# Side-chain swaps in a nanobody against a DUF3562 protein

## The starting design

The starting design was a nanobody (VHH) set against a largely helical surface of a DUF3562 domain-containing protein from Mycobacteriaceae. All structures and outcomes described here were computed, and none was measured experimentally.

Target sequence: MTGAKNNGRLTTVIALTEQQIIDQLTQRLADAHSDIEPALVAKVVYAQYARFEGLPIRDYVPLFVERNAAAELTKRTA

Starting nanobody: EVQLVESGGGVVQPGGSLRLSCAASGFIDDQAVSYWYRQAAGIERELIASITFDGDTQYVDSVKGRFTISRDNSENTMYLQMNSLRAEDTGLYYCAAAAATRGTLSFTRYWGQGTLVTVSS

A model of the two together, with the target as the first chain:
Amino acid sequence: MTGAKNNGRLTTVIALTEQQIIDQLTQRLADAHSDIEPALVAKVVYAQYARFEGLPIRDYVPLFVERNAAAELTKRTA
Amino acid sequence: EVQLVESGGGVVQPGGSLRLSCAASGFIDDQAVSYWYRQAAGIERELIASITFDGDTQYVDSVKGRFTISRDNSENTMYLQMNSLRAEDTGLYYCAAAAATRGTLSFTRYWGQGTLVTVSS
Repeated sequence: MTGAKNNGRLTTVIALTEQQIIDQLTQRLADAHSDIEPALVAKVVYAQYARFEGLPIRDYVPLFVERNAAAELTKRTA
Repeated sequence: EVQLVESGGGVVQPGGSLRLSCAASGFIDDQAVSYWYRQAAGIERELIASITFDGDTQYVDSVKGRFTISRDNSENTMYLQMNSLRAEDTGLYYCAAAAATRGTLSFTRYWGQGTLVTVSS
């Protein structure tokens, strides 16, 4: 039963930063709108993200950014 | 590789006006949003205005109605028109932009060096 004693290796769960979450949803939207230049997709996302600059409560920012950007991107496709 | 250079700062009387410019070089077409910040002595830098690539603007309450942010894409230049200036507007004014390098979807914030605005009698 007895193995070598382990002094505890803390496995750190690294939570995504807000910026990393925005980067991930940007890629998701670029993939979903393959008829739009990826750079324009990113600009649309980050323009929506900027609307929340300086706001204190940020828990839902990525959700709103993704929904708003998706709506804008849909308007730009035929 | 985006570089931002502010100009137009100076000394002005209370009630006066100044127009700040922020000229961009490099990959200006990739700017999603541009910002003006200011920093008074002993205070952290604060956002005062922003404009997105499609023209949506935002202002903090302390400057609403007095300051106007705008952008001239043909000159790759952003402006801050400052009217009805007050002593508390004195500080270093920085432009900033969120932009991606060509071929990436990741945005970096770029900062200018600042231009000084002094409002005094």

Residues are numbered sequentially along each chain, not by an antibody scheme. In the binder's CDR1, D29 made a backbone hydrogen bond to target K43, A32 lay against target K43 and Y46, and V33 met target A50. F53 of CDR2 covered target L40, K43, V44 and A47. In CDR3, L105 and F107 together spanned target T26, P38, A42, K43 and Y46. Binder Y35, Y37, L47 and R109 surrounded the target's loop residue E53.

Each step altered the template, meaning the best binder up to that point.

## Step 1: Q58R and A100L

Binder Q58 in CDR2 rested on target R51, while A100 in CDR3 had no lasting contact. The pair was predicted to diminish binding sharply and was dropped. No reliable pose emerged, so contacts could not explain the loss.

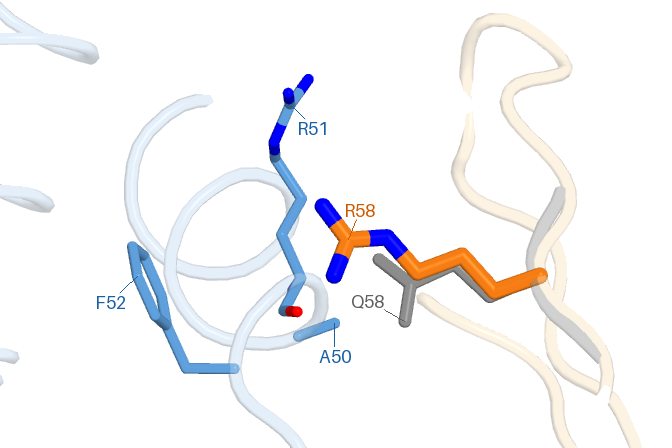
Q58R overlaid on the template's pose, with the old side chain gray, the new one orange, and target A50, R51 and F52 blue. Here and below, any dashes link polar atoms that lie close in one sampled model; the discussion ignores those that don't recur across predictions.

## Step 2: Q31I and Q58R

Binder Q31 in CDR1 grazed target K43, and Q58 lay against target R51. Predicted affinity increased, and this variant became the template. I31 still only grazed the lysine, while R58 brought its positive charge against target R51, normally an unfavorable pairing. Neither contact explained the gain.

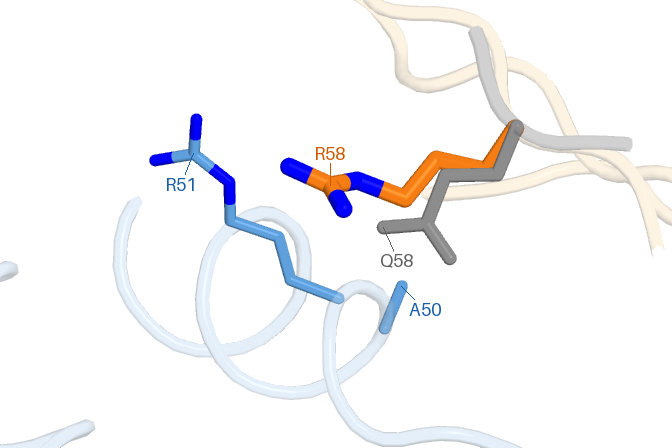
Q58R beside target A50 and R51.

## Step 3: D30E and S106D

Binder D30 in CDR1 brushed target K43, and S106 in CDR3 hydrogen-bonded to target D23. The swaps were predicted to be harmless but were not kept. The longer E30 reached target A39 and formed a salt bridge with K43. However, binder D106 and D29 lacked the earlier hydrogen bonds and L105 shifted, so gains and losses may have cancelled.

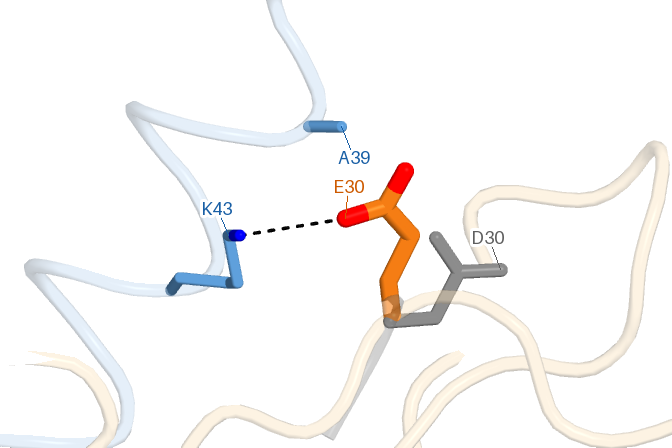
D30E with target A39 and K43.

## Step 4: I31L and F53I

Binder I31 skimmed target K43, whereas F53 covered target L40, K43, V44 and A47. The variant underperformed badly in silico and had no dependable pose. Isoleucine may have been unable to replace the broad aromatic ring, although this step did not separate the swaps.

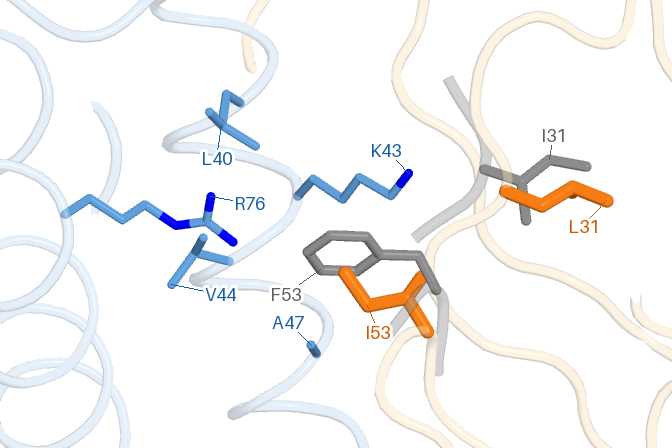
F53I and I31L with target L40, K43, V44, A47 and R76.

## Step 5: A32I

In this template, binder A32 sat against target K43. The swap was predicted to destabilize the complex. I32 additionally reached target Y46 and A47, and CDR3 contacts rearranged, but binder F53 lost target L40 and V44. The added bulk probably levered F53 partly off its patch.

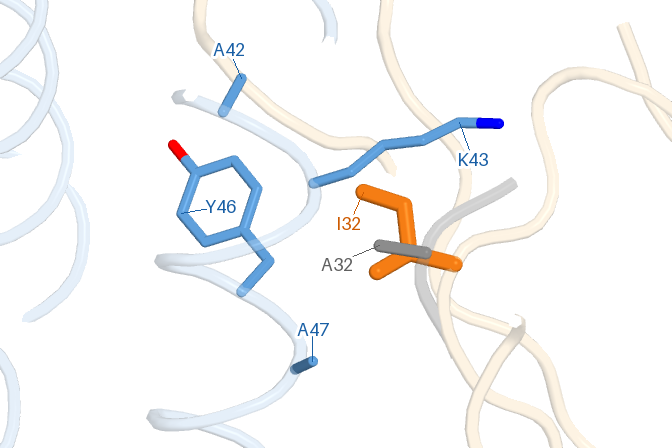
A32I with target A42, K43, Y46 and A47.

## Step 6: V33Y and F53L

Binder V33 touched target A50, and F53 occupied the patch around target V44. Predicted affinity decreased steeply, and the nanobody could not be placed with confidence. Crowding by tyrosine, loss of the phenyl ring, or both may have been responsible.

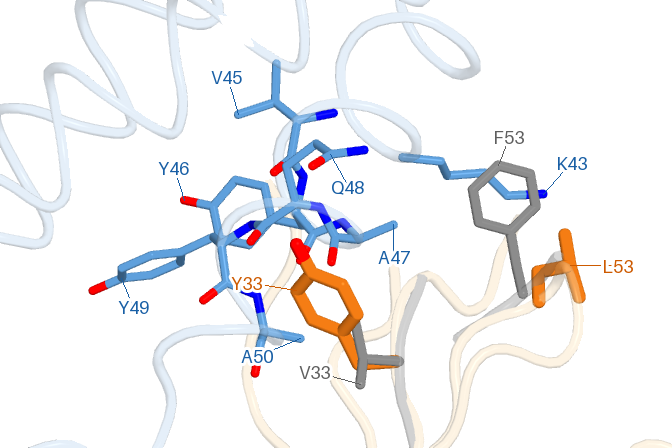
V33Y and F53L overlaid on the template's pose, with target K43 and V45 through A50.

## Step 7: T101E

Binder T101 in CDR3 made no persistent target contact. Predicted affinity was essentially unchanged, and the template stayed. E101 found no partner either, which probably explains why its charge was tolerated.

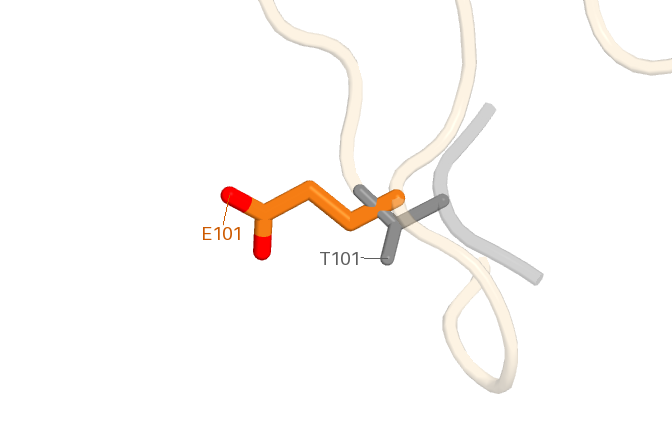
T101E, with no target residue near enough to draw.

## Step 8: R58W

Binder R58 lay against the like-charged target R51. The tryptophan variant matched the template in silico and was not adopted. W58 held no steady contact, suggesting that the arginine's packing and repulsion had little net effect.

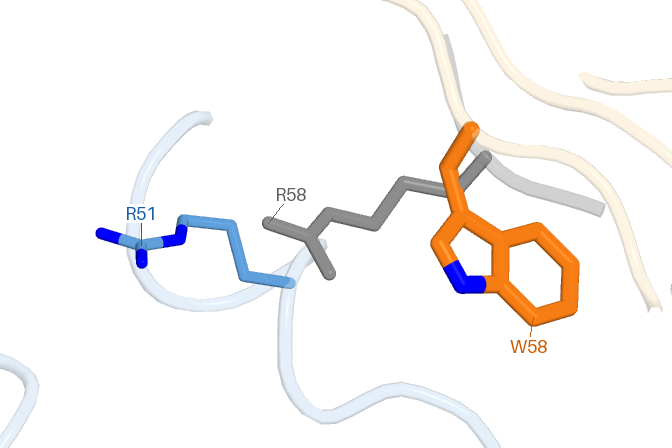
R58W near target R51.

## Step 9: R58Q and R109K

Binder R58 adjoined target R51, and R109 in CDR3 formed a salt bridge with target E53. The pair was predicted to boost binding and was carried forward. The restored Q58 rested on target R51, K109 kept the bridge, and binder A32 and V33 gained contact with target Y46. Relief of repulsion or a better-fitting lysine may have helped, but neither swap was tested alone.

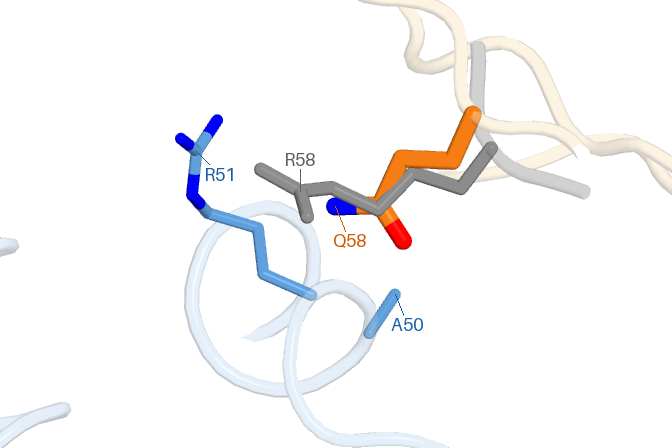
R58Q beside target A50 and R51.

## Step 10: V33Y and F53V

Binder V33 now touched target Y46 and A50, while F53 still covered the patch around target V44. These swaps were predicted to be very harmful, leaving no credible pose. As in step 6, a snug side chain grew while a broad one shrank, and either could have spoiled the fit.

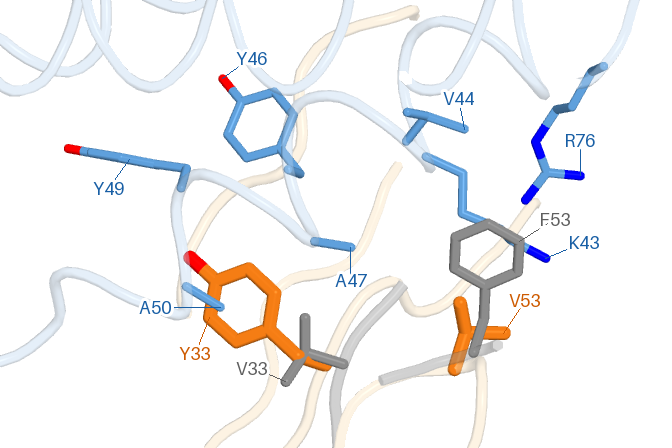
V33Y and F53V with target K43, V44, Y46, A47, Y49, A50 and R76.

## Step 11: A32L

Binder A32 nestled against target K43 and Y46. Leucine was predicted to destabilize the complex severely, and no reliable pose was found. Together with A32I, this suggested that the loop ran too close to the helix to admit a large side chain here.

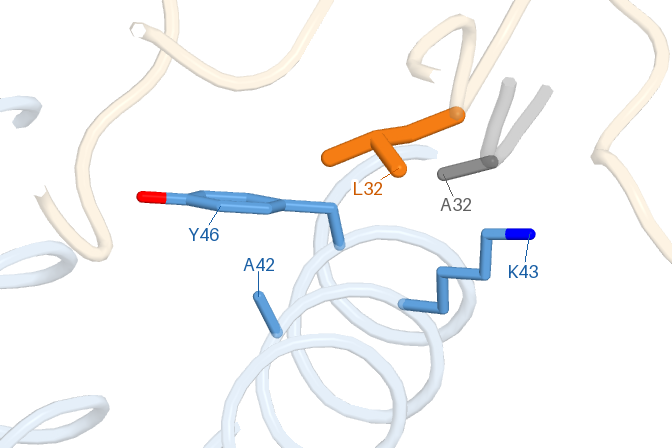
A32L with target A42, K43 and Y46.

## Step 12: I31E and A98W

Binder I31 lightly touched target K43, and A98 in CDR3 met target Y46. The variant underperformed by a wide margin in silico. E31 settled against target K43, and W98 spread over target Q19, Y46, Y49 and A50. Meanwhile, binder D29 lost its hydrogen bond and V33 left target Y46. The large indole may have displaced CDR1, though the glutamate could also have contributed.

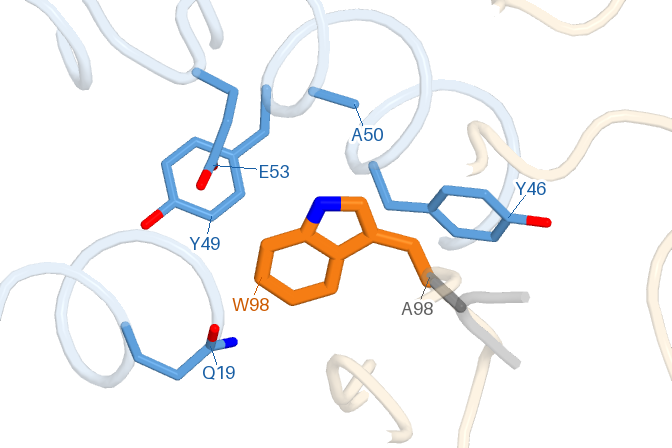
A98W with target Q19, Y46, Y49, A50 and E53.

## Step 13: A32I and S106R

Binder A32 contacted target K43 and Y46, and S106 hydrogen-bonded to target D23. Predicted affinity decreased greatly. I32 added target A47, but R106 merely brushed target D23, and binder V33 and F107 lost target Y46 and K43, respectively. Crowding at position 32 was again plausible, perhaps compounded by the missing hydrogen bond.

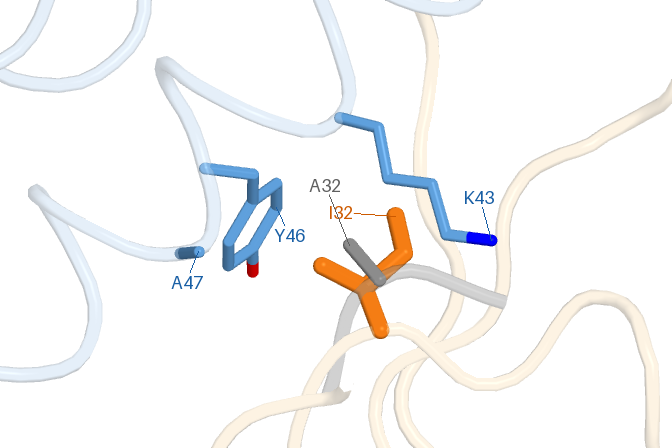
A32I with target K43, Y46 and A47.

## Step 14: F53I

Binder F53 lay across target L40, K43, V44 and A47. This swap alone was predicted to diminish binding drastically, with no trustworthy pose remaining. The largely nonpolar patch probably suited a flat ring better than a shorter, branched chain, which could also account for step 4.

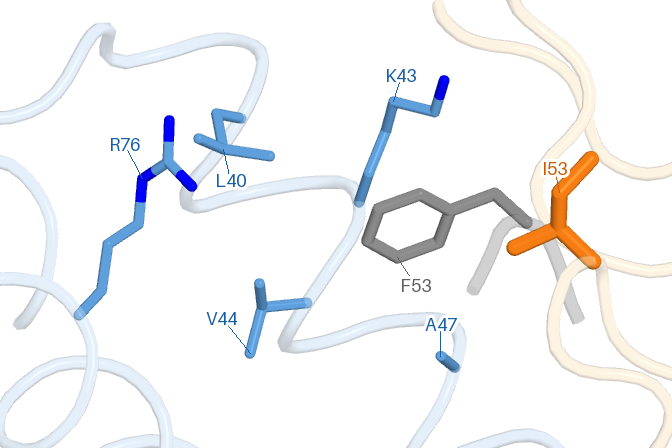
F53I with target L40, K43, V44, A47 and R76.

## Step 15: A100L

Binder A100 had no stable partner on the target. Leucine was predicted to stabilize the complex and entered the template. L100 reached target A39, probably extending the nonpolar interface. The same swap had accompanied Q58R in step 1, so its effect apparently depended on the surrounding sequence.

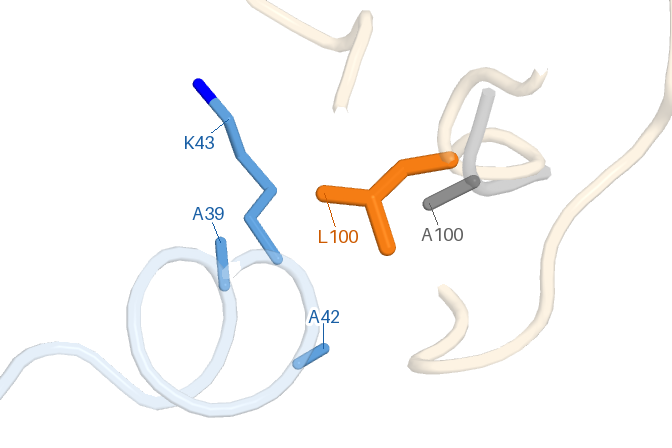
A100L with target A39, A42 and K43.

## Step 16: F53H and D54W

Binder F53 covered its usual patch, while neighboring D54 sat near the like-charged target E72 and formed a salt bridge with target R76. The pair was predicted to be harmful and was not kept. H53 made no lasting contact, W54 took over target K43, V44 and A47, and the salt bridges from binder positions 54 and 56 disappeared. Tryptophan may have partly replaced the phenyl ring, softening the loss relative to other F53 variants.

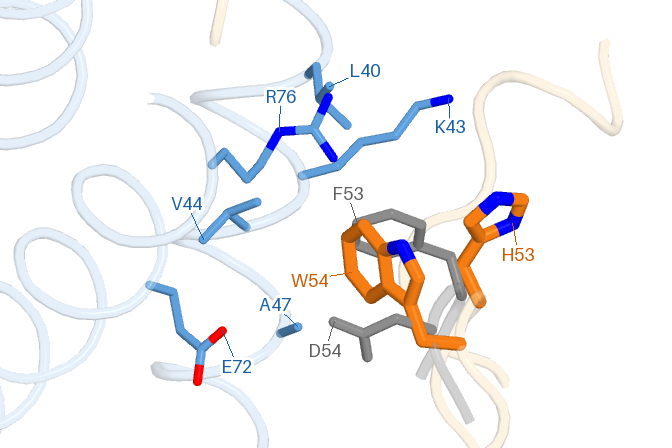
D54W and F53H with target L40, K43, V44, A47, E72 and R76.

## The final design: Q31I, A100L and R109K

The step 15 variant ranked highest and far outperformed the starting design in silico, with a confidently modelled interface.

Final nanobody: EVQLVESGGGVVQPGGSLRLSCAASGFIDDIAVSYWYRQAAGIERELIASITFDGDTQYVDSVKGRFTISRDNSENTMYLQMNSLRAEDTGLYYCAAAALTRGTLSFTKYWGQGTLVTVSS

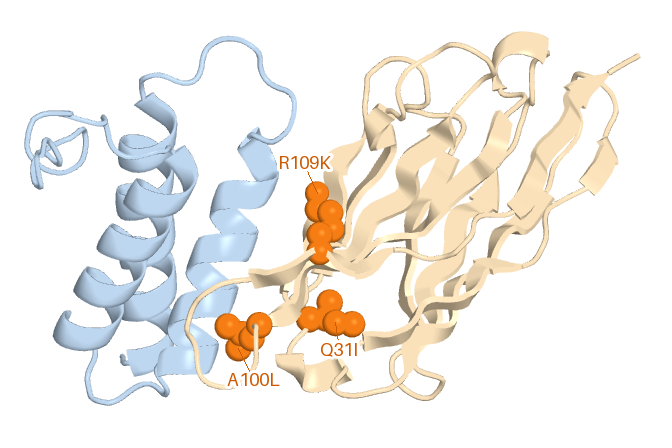
The final complex, with the target pale blue, the binder pale orange, and side chains that differ from the start as orange spheres.

## What this target wants from a binder

The predictions favored close nonpolar packing along the target's helical face from P38 to A50. Binder position 53 was best served by phenylalanine, position 32 by a small alanine, and position 100, in the final sequence, by a leucine reaching target A39. Binder L105 and F107 completed this surface but were never varied.

Polar contacts bordered the modelled core. Binder Y35, Y37 and K109 engaged target E53, while binder D54 and D56 paired with target R76 and R51. The best design also carried I31 and a neutral Q58, though their individual contributions remained uncertain.

The predictions disfavored aliphatic or histidine replacements for binder F53 and added bulk at position 32, with F53I, A32I and A32L giving the direct evidence. Large aromatics at binder positions 33 and 98 were suspect too, but appeared only in paired swaps. Extra contacts tended to help only where they left the existing ones intact.